Mutating a nanobody against a clostridial MOSC domain protein

The target is a MOSC domain-containing protein from Clostridia: MSREKSSRVSALYILAGKGKPGRKTKAVEVVEGKGIPGDAHFEDARAPVSIAAADIEDWMAGQDTQGLCFERFKANLWIRIPQEELKRVGKGTQLTCGEAVLEITNGKGRCFPECARVKQGLPCLLREACWYAVCVSGGIIREGDLVEIRQKNNE

The starting binder is a 124-residue nanobody: QVQLQESGGGLVQAGESLRLSCAASGGTSSLKDMGWFRQAPGKEREFVASIIIVFNYAYAMDFVKGRFTISRDNSKNTLYLQMNSLKPEDTAVYYCAAMSPFRDIIKEEYYDYWGQGTQVTVSS

Computed backbone of the complex, before any changes:
């Protein structure tokens, strides 16, 4: 693990529902066994928290061919993750974010055949750097908080 | 200024393997993608494969999937192309290329830095 670079929370959003603008905030509470109060998925026991690697936003902005999901893509928790740590993130990985502990689950969406990137055979990194997570231990997550990454039995 | 140096080209028989290397030097911390293009005589240069660095995400064109594997050694800023099951149609000059800002990876006009190329010749 590199000592020069750490994973850190870069942005936080409460997403009240489809069609509603996300509310950017400096801190969120995550409730054990649930999600973020005020979020549409607060009571969703399977996928209460959505997470994205912050570099994916820059990647999307650079693409000529816009994917179907690019403009509407949202996530609760955006993390700036150095390359060496990013490769360690997958199903079962636990993230200590501020006071909370989250565990990554399988949450990747399916690509639609109508997507311009699918039609052109272009890669879409949204499926590679975005996850859903459950809250193992509740607490406050703040913008700028250190994120510690712990793999679960090499997974 | 980023500089790229390819090595590992040569003459091989069909069915054999070859490993290309590309050493990057200079201001490499700004690079977002490193990849391989190839150009056969009389043809346009074409994208083969690349790695989007921060995501360690490898992408390769269908005509080489299963045969070529791209990889990168971060500590040495070196890109590799392992070419297995080579065919005469793989004969080309292979170029290492690198991209500074994120752009579409298959378009050669978006690659800011290029190596001199290394010849790969596959005889039947």
């Amino acid at each position: 693990m590199s000592r020069e670079k750490s994973s850190r929370v870069s942005a936080l959003y409460i997403l009240a529902g489809k069609g509603k603008p996300g509310r950017k905030t400096k801190a969120v509470e995550v409730v054990e066994g649930k999600g973020i109060p005020g979020d549409a998925h607060f009571e969703d026991a399977r996928a209460p928290v959505s997470i994205a690697a912050a570099d994916i936003e820059d990647w999307m902005a650079g693409q000529d061919t816009q994917g179907l999901c690019f403009e509407r893509f949202k996530a609760n928790l955006w993390i700036r993750i150095p390359q060496e740590e990013l490769k360690r993130v997958g199903k079962g990985t636990q993230l200590t974010c501020g006071e909370a502990v989250l565990e990554i689950t399988n949450g990747k969406g399916r690509c639609f055949p109508e997507c311009a990137r699918v039609k052109q055979g272009l890669p879409c990194l949204l499926r590679e750097a975005c996850w859903y997570a459950v809250c193992v231990s509740g607490g406050i997550i703040r913008e700028g908080d250190l994120v510690e990454i712990r793999q679960k039995n090499n997974e | 200024q980023v500089q790229l140096q390819e090595s590992g080209g040569g003459l091989v028989q069909a069915g054999e393997s070859l490993r290309l290397s590309c050493a990057a030097s200079g201001g490499t911390s700004s690079l977002k993608d490193m990849g391989w293009f190839r150009q056969a005589p009389g043809k346009e240069r074409e994208f083969v494969a690349s790695i989007i660095i921060v995501f360690n995400y490898a992408y390769a064109m269908d005509f080489v999937k299963g045969r070529f594997t791209i990889s990168r050694d971060n500590s040495k800023n070196t890109l590799y192309l392992q070419m297995n099951s080579l065919k005469p149609e793989d004969t080309a000059v292979y170029y290492c290329a690198a991209m500074s800002p994120f752009r579409d990876i298959i378009k050669e006009e978006y690659y800011d830095y290029w190596g001199q190329g290394t010849q790969v010749t596959v005889s039947s």

The site combines target helices bearing Asp55, Trp59, Gln83, Leu86 and Glu128 with loops at Gln63 to Thr65 and Gly121 to Leu125. The nanobody's CDR2 lies across target Asp55, Gln83 and Leu125, while CDR3 reaches toward Trp59, Asp64 and Leu122. Numbering is sequential along each chain, not by an antibody scheme. Every structure and outcome here is computed, and none is measured.

The first design, V54K, seems to hurt predicted binding badly compared with the start. Binder Val54 rests against target Asp55, so a lysine might be expected to pair with the acid, yet the variant has no reliable pose. Possibly the space suits a compact side chain better than a long, charged one.

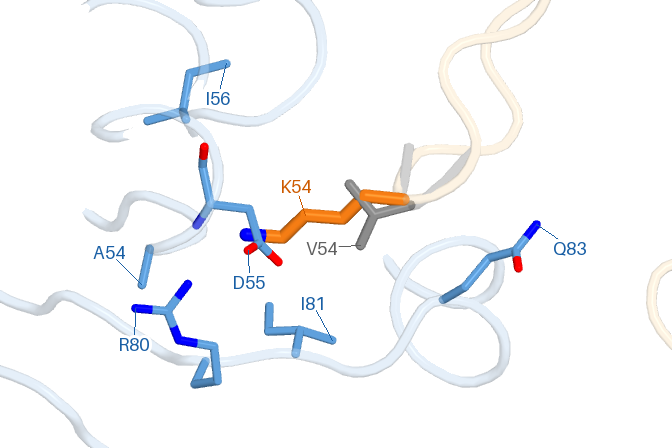
V54K laid onto the earlier pose near target Asp55 and Gln83, with the old side chain gray, the new one orange and target residues blue. Dashes in these pictures mark polar contacts in a single prediction; the discussion ignores those that don't recur across predictions.

For F102H, the model gives essentially unaltered binding. Histidine lies against target Asp58 and Trp59 just as the phenylalanine does, and binder Ile52 picks up a contact with Trp59. Either flat ring apparently serves here, and the start remains the running best.

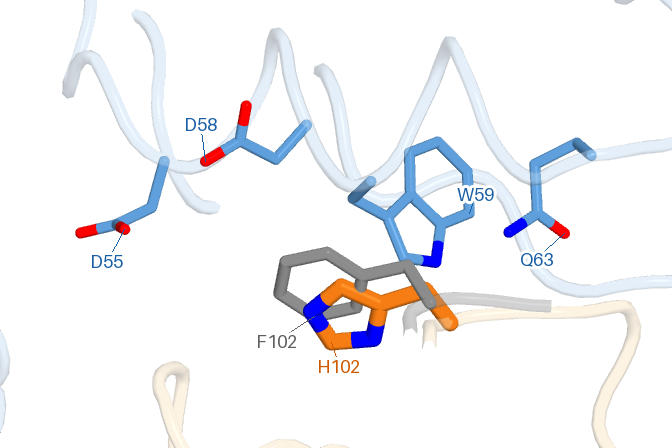
F102H beside target Asp58 and Trp59.

With F55N, predicted binding goes steeply downward. Binder Phe55 nestles among target Asp55, Ile56, Leu86, Leu125 and Ala129, and with asparagine there the nanobody cannot be placed with confidence. A small polar amide probably cannot fill this largely hydrophobic patch.

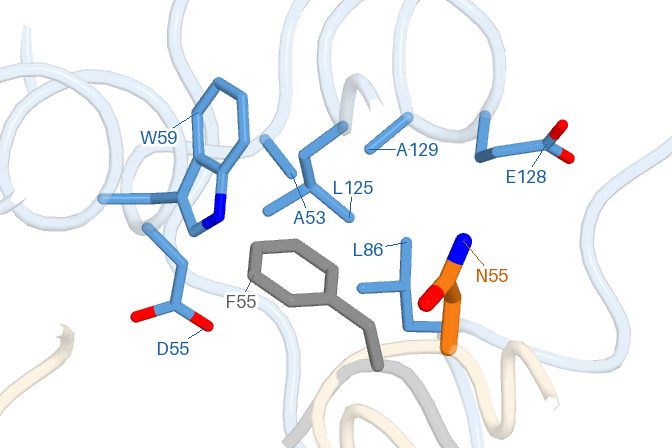
F55N among target Asp55, Leu86, Leu125 and Ala129.

Y59F seems to help predicted binding and becomes the running best. Binder Tyr59 touches target Pro123 and hydrogen-bonds to the backbone of Gly121. Phenylalanine gives up that bond but meets both Leu122 and Pro123, which suggests that nonpolar contact with this loop is worth more than the hydroxyl.

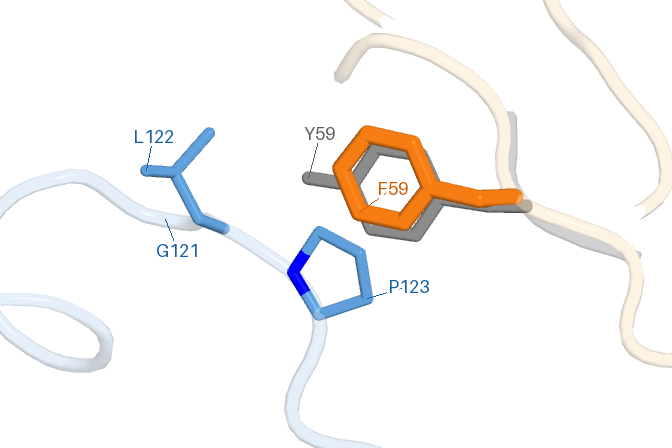
Y59F beside target Gly121, Leu122 and Pro123.

For F59G, the model returns severely impaired binding. Glycine removes the ring that covers target Leu122 and Pro123, and no convincing complex emerges. Lost packing is the likely cause, though a more flexible backbone could contribute.

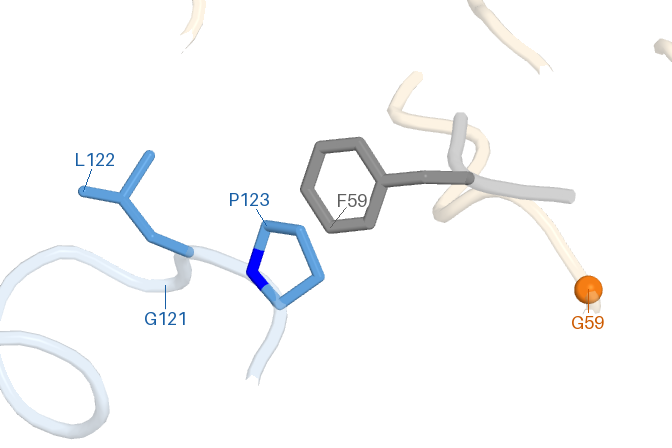
F59G laid onto the earlier pose, with target Gly121, Leu122 and Pro123.

F59E+F102I sends predicted binding sharply downward. The binder loses one ring against target Leu122 and Pro123 and another against Asp58 and Trp59, and its placement becomes uncertain. A carboxylate is presumably a poor partner for leucine and proline, but the effects of the two mutations cannot be separated.

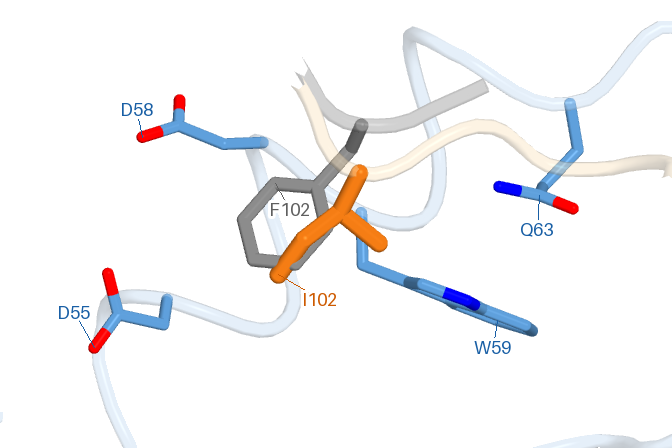
F102I laid onto the earlier pose, near target Asp58 and Trp59.

D104E+I106M appears to help binding in the prediction, and both mutations join Y59F in the running best. Binder Asp104 hydrogen-bonds to the backbone of target Asp64, close to that residue's own negative charge. The longer glutamate keeps that arrangement and adds a bond to the Thr65 backbone, packing against Gln63 and Leu122, and a salt bridge to Arg117.

Binder Met106 only grazes target Leu122, where the isoleucine made proper contact, and binder Phe59 loses its contact with that leucine. The glutamate thus looks the likelier contributor, but it is not tested alone, and aspartate also reaches Arg117 in the starting model.

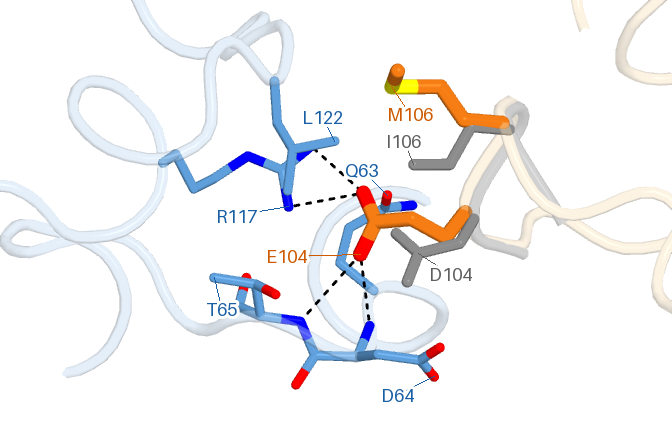
D104E+I106M with target Gln63, Asp64, Thr65, Arg117 and Leu122.

For F59Y+E104D, the computed result is impaired binding. These reversions restore the tyrosine's bond to target Gly121, while the aspartate still reaches Asp64, Thr65 and Arg117 but lacks the glutamate's contact with Leu122. Plentiful polar contacts evidently do not ensure a better prediction. Binder Phe59 and Glu104 stay, supported here as a pair.

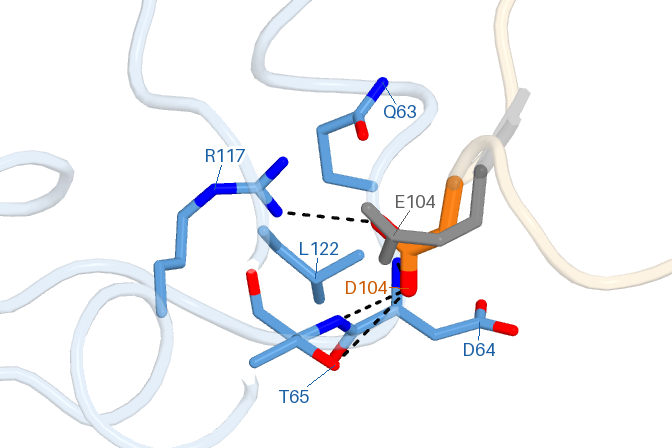
E104D near target Asp64, Thr65, Arg117 and Leu122.

With I53E+V54R+I105A+Y110F, the direction of predicted binding is strongly downward. Some new contacts look attractive: binder Glu53 adds a hydrogen bond to target Gln83, and binder Arg54 pairs with target Asp55 and bonds to the Ile81 backbone. Against that, binder Ala105 no longer holds target Pro123, and binder Phe110 cannot make the tyrosine's hydrogen bond to target Asp64. Those losses may outweigh the gains, or arginine may share lysine's difficulty at position 54.

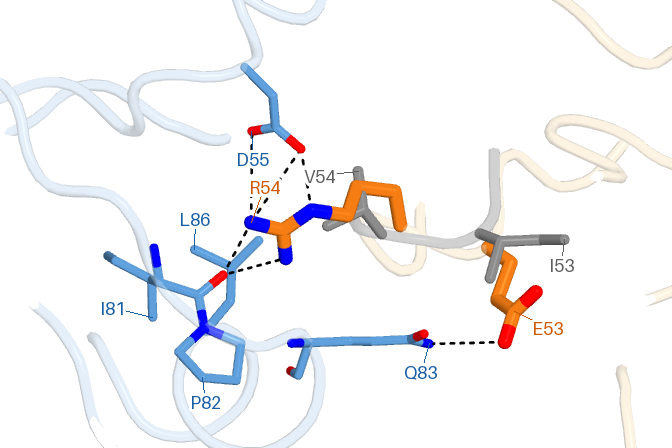
I53E+V54R beside target Asp55, Ile81 and Gln83.

I105F seems to hurt modelled binding. The ring touches target Pro123, as the isoleucine does, but neighbouring binder Glu104 loses its contact with target Leu122. The extra bulk may disturb how CDR3 sits without finding any new partner.

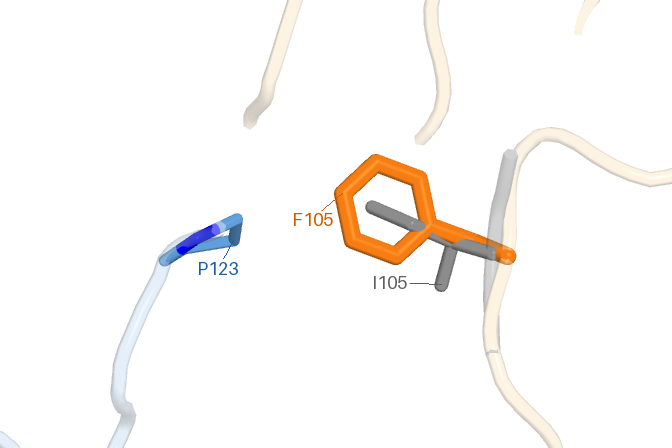
I105F against target Pro123.

For Y57I, the model reports weaker binding. Binder Tyr57 spans target Pro123, Leu125 and Glu128, whereas isoleucine reaches only the latter two. Contacts around binder Glu104 also shift, but the simplest reading is that it takes the breadth of a ring to cover this stretch.

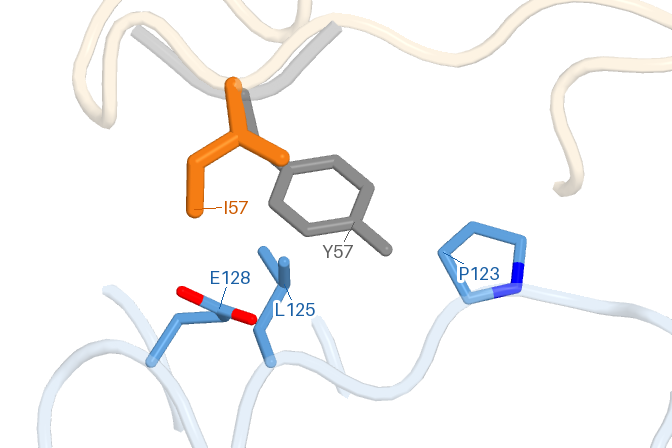
Y57I with target Pro123, Leu125 and Glu128.

F55Q+Y57V+F59L+R103P takes predicted binding a long way down. It removes the CDR2 rings that cover the target's Leu125 patch and Pro123, and puts proline where the binder's backbone bonds to target Gln63. No trustworthy pose remains. That agrees with the earlier losses of these rings, although no single mutation can be blamed.

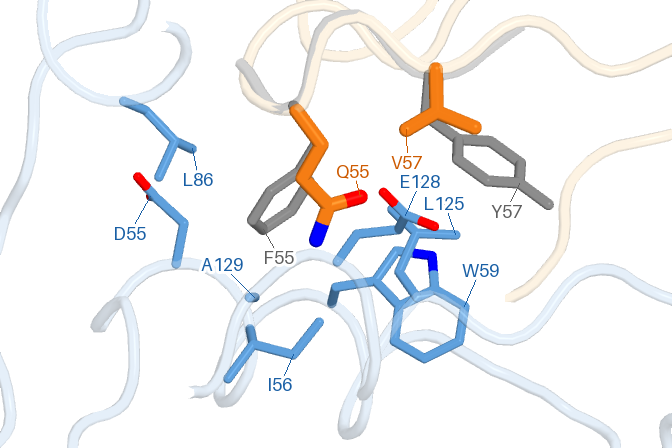
F55Q+Y57V laid onto the earlier pose, among target Ile56, Leu86, Leu125 and Glu128.

V54I seems to matter little for predicted binding, and the running best keeps its valine. Both side chains lie against target Asp55 and Gln83. There appears to be room for one more carbon on a branched, nonpolar residue, with no clear reward.

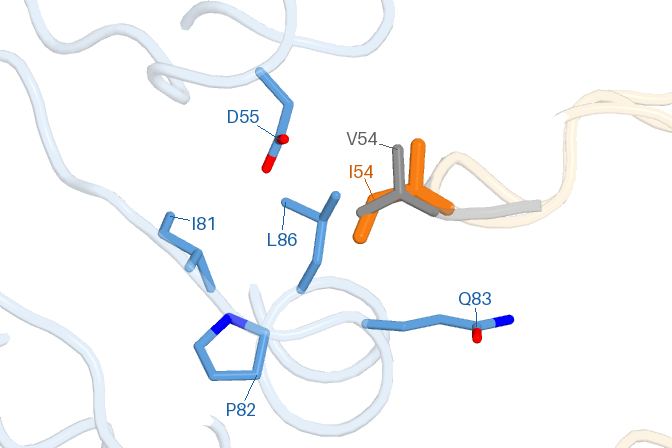
V54I near target Asp55, Pro82 and Gln83.

For I52E, the model gives greatly impaired binding. Binder Ile52 leans on target Leu125, and the glutamate variant finds no dependable pose. Burying a charge against a leucine probably costs hydration that nothing repays.

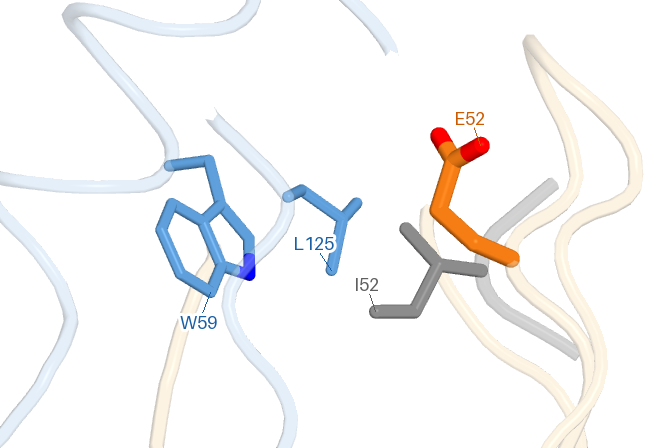
I52E laid onto the earlier pose, beside target Trp59 and Leu125.

With V54I+N56S+P101N+M106T, predicted binding moves upward, and all four mutations enter the running best. Binder Ile54 now touches target Pro82 as well as Asp55 and Gln83, and binder Ser56 hydrogen-bonds to Gln83, which the asparagine only brushed. In CDR3, position 101 has no lasting target contact before or after, and 106 stays at the fringe of target Leu122. That leucine regains binder Phe59 and loses binder Glu104. Since V54I alone changes little, the gain presumably needs another mutation, and the serine is a plausible but unproven candidate.

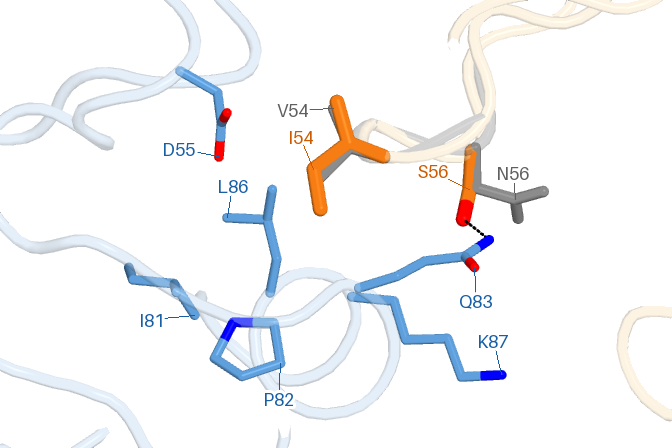
V54I+N56S with target Asp55, Pro82 and Gln83.

Y57F seems to make no real difference to computed binding, so the tyrosine stays. Phenylalanine covers the same target residues, Pro123, Leu125 and Glu128. Taken with Y57I, this suggests that the ring matters and its hydroxyl is dispensable.

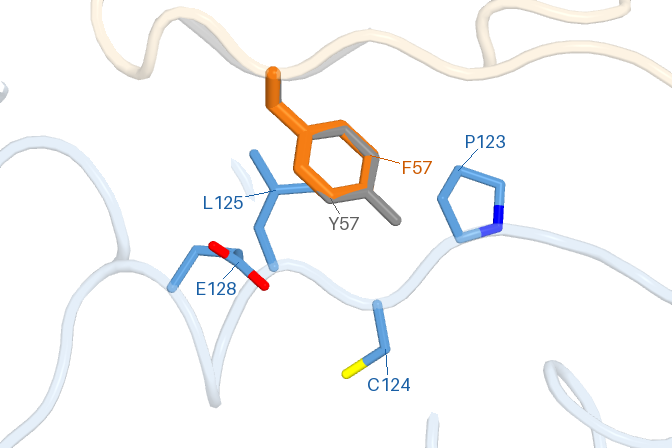
Y57F beside target Pro123, Leu125 and Glu128.

For I54T+F102E, the prediction is impaired binding. Binder Thr54 keeps target Asp55 but lets go of Pro82 and Gln83, while binder Glu102 keeps target Trp59 but loses Asp58, perhaps through charge repulsion. Hydrogen bonds from binder Asn74 to target Gln83 and from binder Arg103 to target Gln63 also disappear. New contacts, including a salt bridge from Arg103 to target Asp64, apparently do not compensate, and either mutation could be responsible.

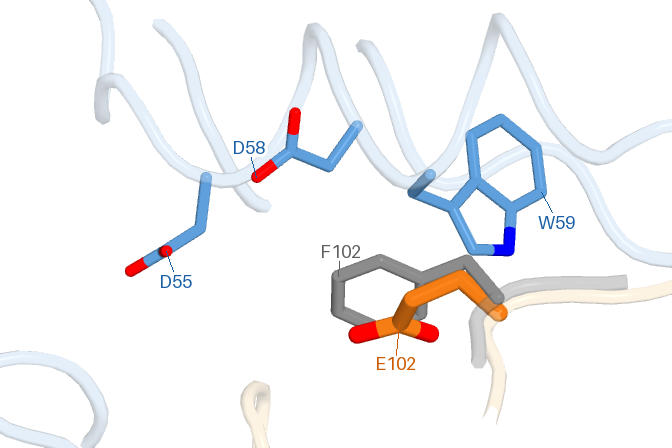
F102E near target Asp55, Asp58 and Trp59.

The best design overall carries V54I+N56S+Y59F+P101N+D104E+I106T relative to the start. Its interface is confidently modelled, and it fares far better than the start in the predictions: QVQLQESGGGLVQAGESLRLSCAASGGTSSLKDMGWFRQAPGKEREFVASIIIIFSYAFAMDFVKGRFTISRDNSKNTLYLQMNSLKPEDTAVYYCAAMSNFREITKEEYYDYWGQGTQVTVSS

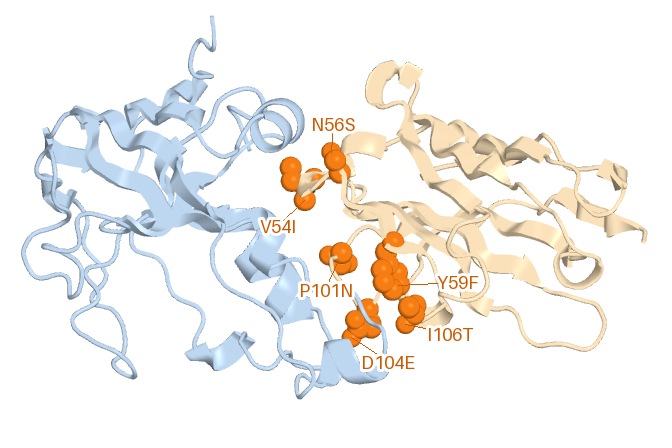
The final complex, with the target pale blue, the binder pale orange and side chains that differ from the start as orange spheres.

Against this target, the predictions favor a largely hydrophobic CDR2. Binder Ile52 and Phe55 cover the patch around target Leu125, while an aromatic ring at binder position 57 and phenylalanine at 59 cover the stretch around target Pro123. Binder position 54 takes valine or isoleucine, and in the best design the binder's Ile53 backbone, Ser56 and Asn74 all hydrogen-bond to target Gln83.

In CDR3, they favor phenylalanine or histidine at 102 against target Trp59, and isoleucine at 105 against target Pro123. The better designs also have glutamate at 104, linking target Arg117 to the backbone around Asp64, and retain binder Lys107 and Tyr110 as partners for that aspartate, though none of these three is tested alone. The predictions argue against charges at binder positions 52 and 54, nonaromatic replacements for the CDR2 rings, and a bulky ring at 105. An added salt bridge or hydrogen bond is no assurance of better predicted binding when packing is lost along with it.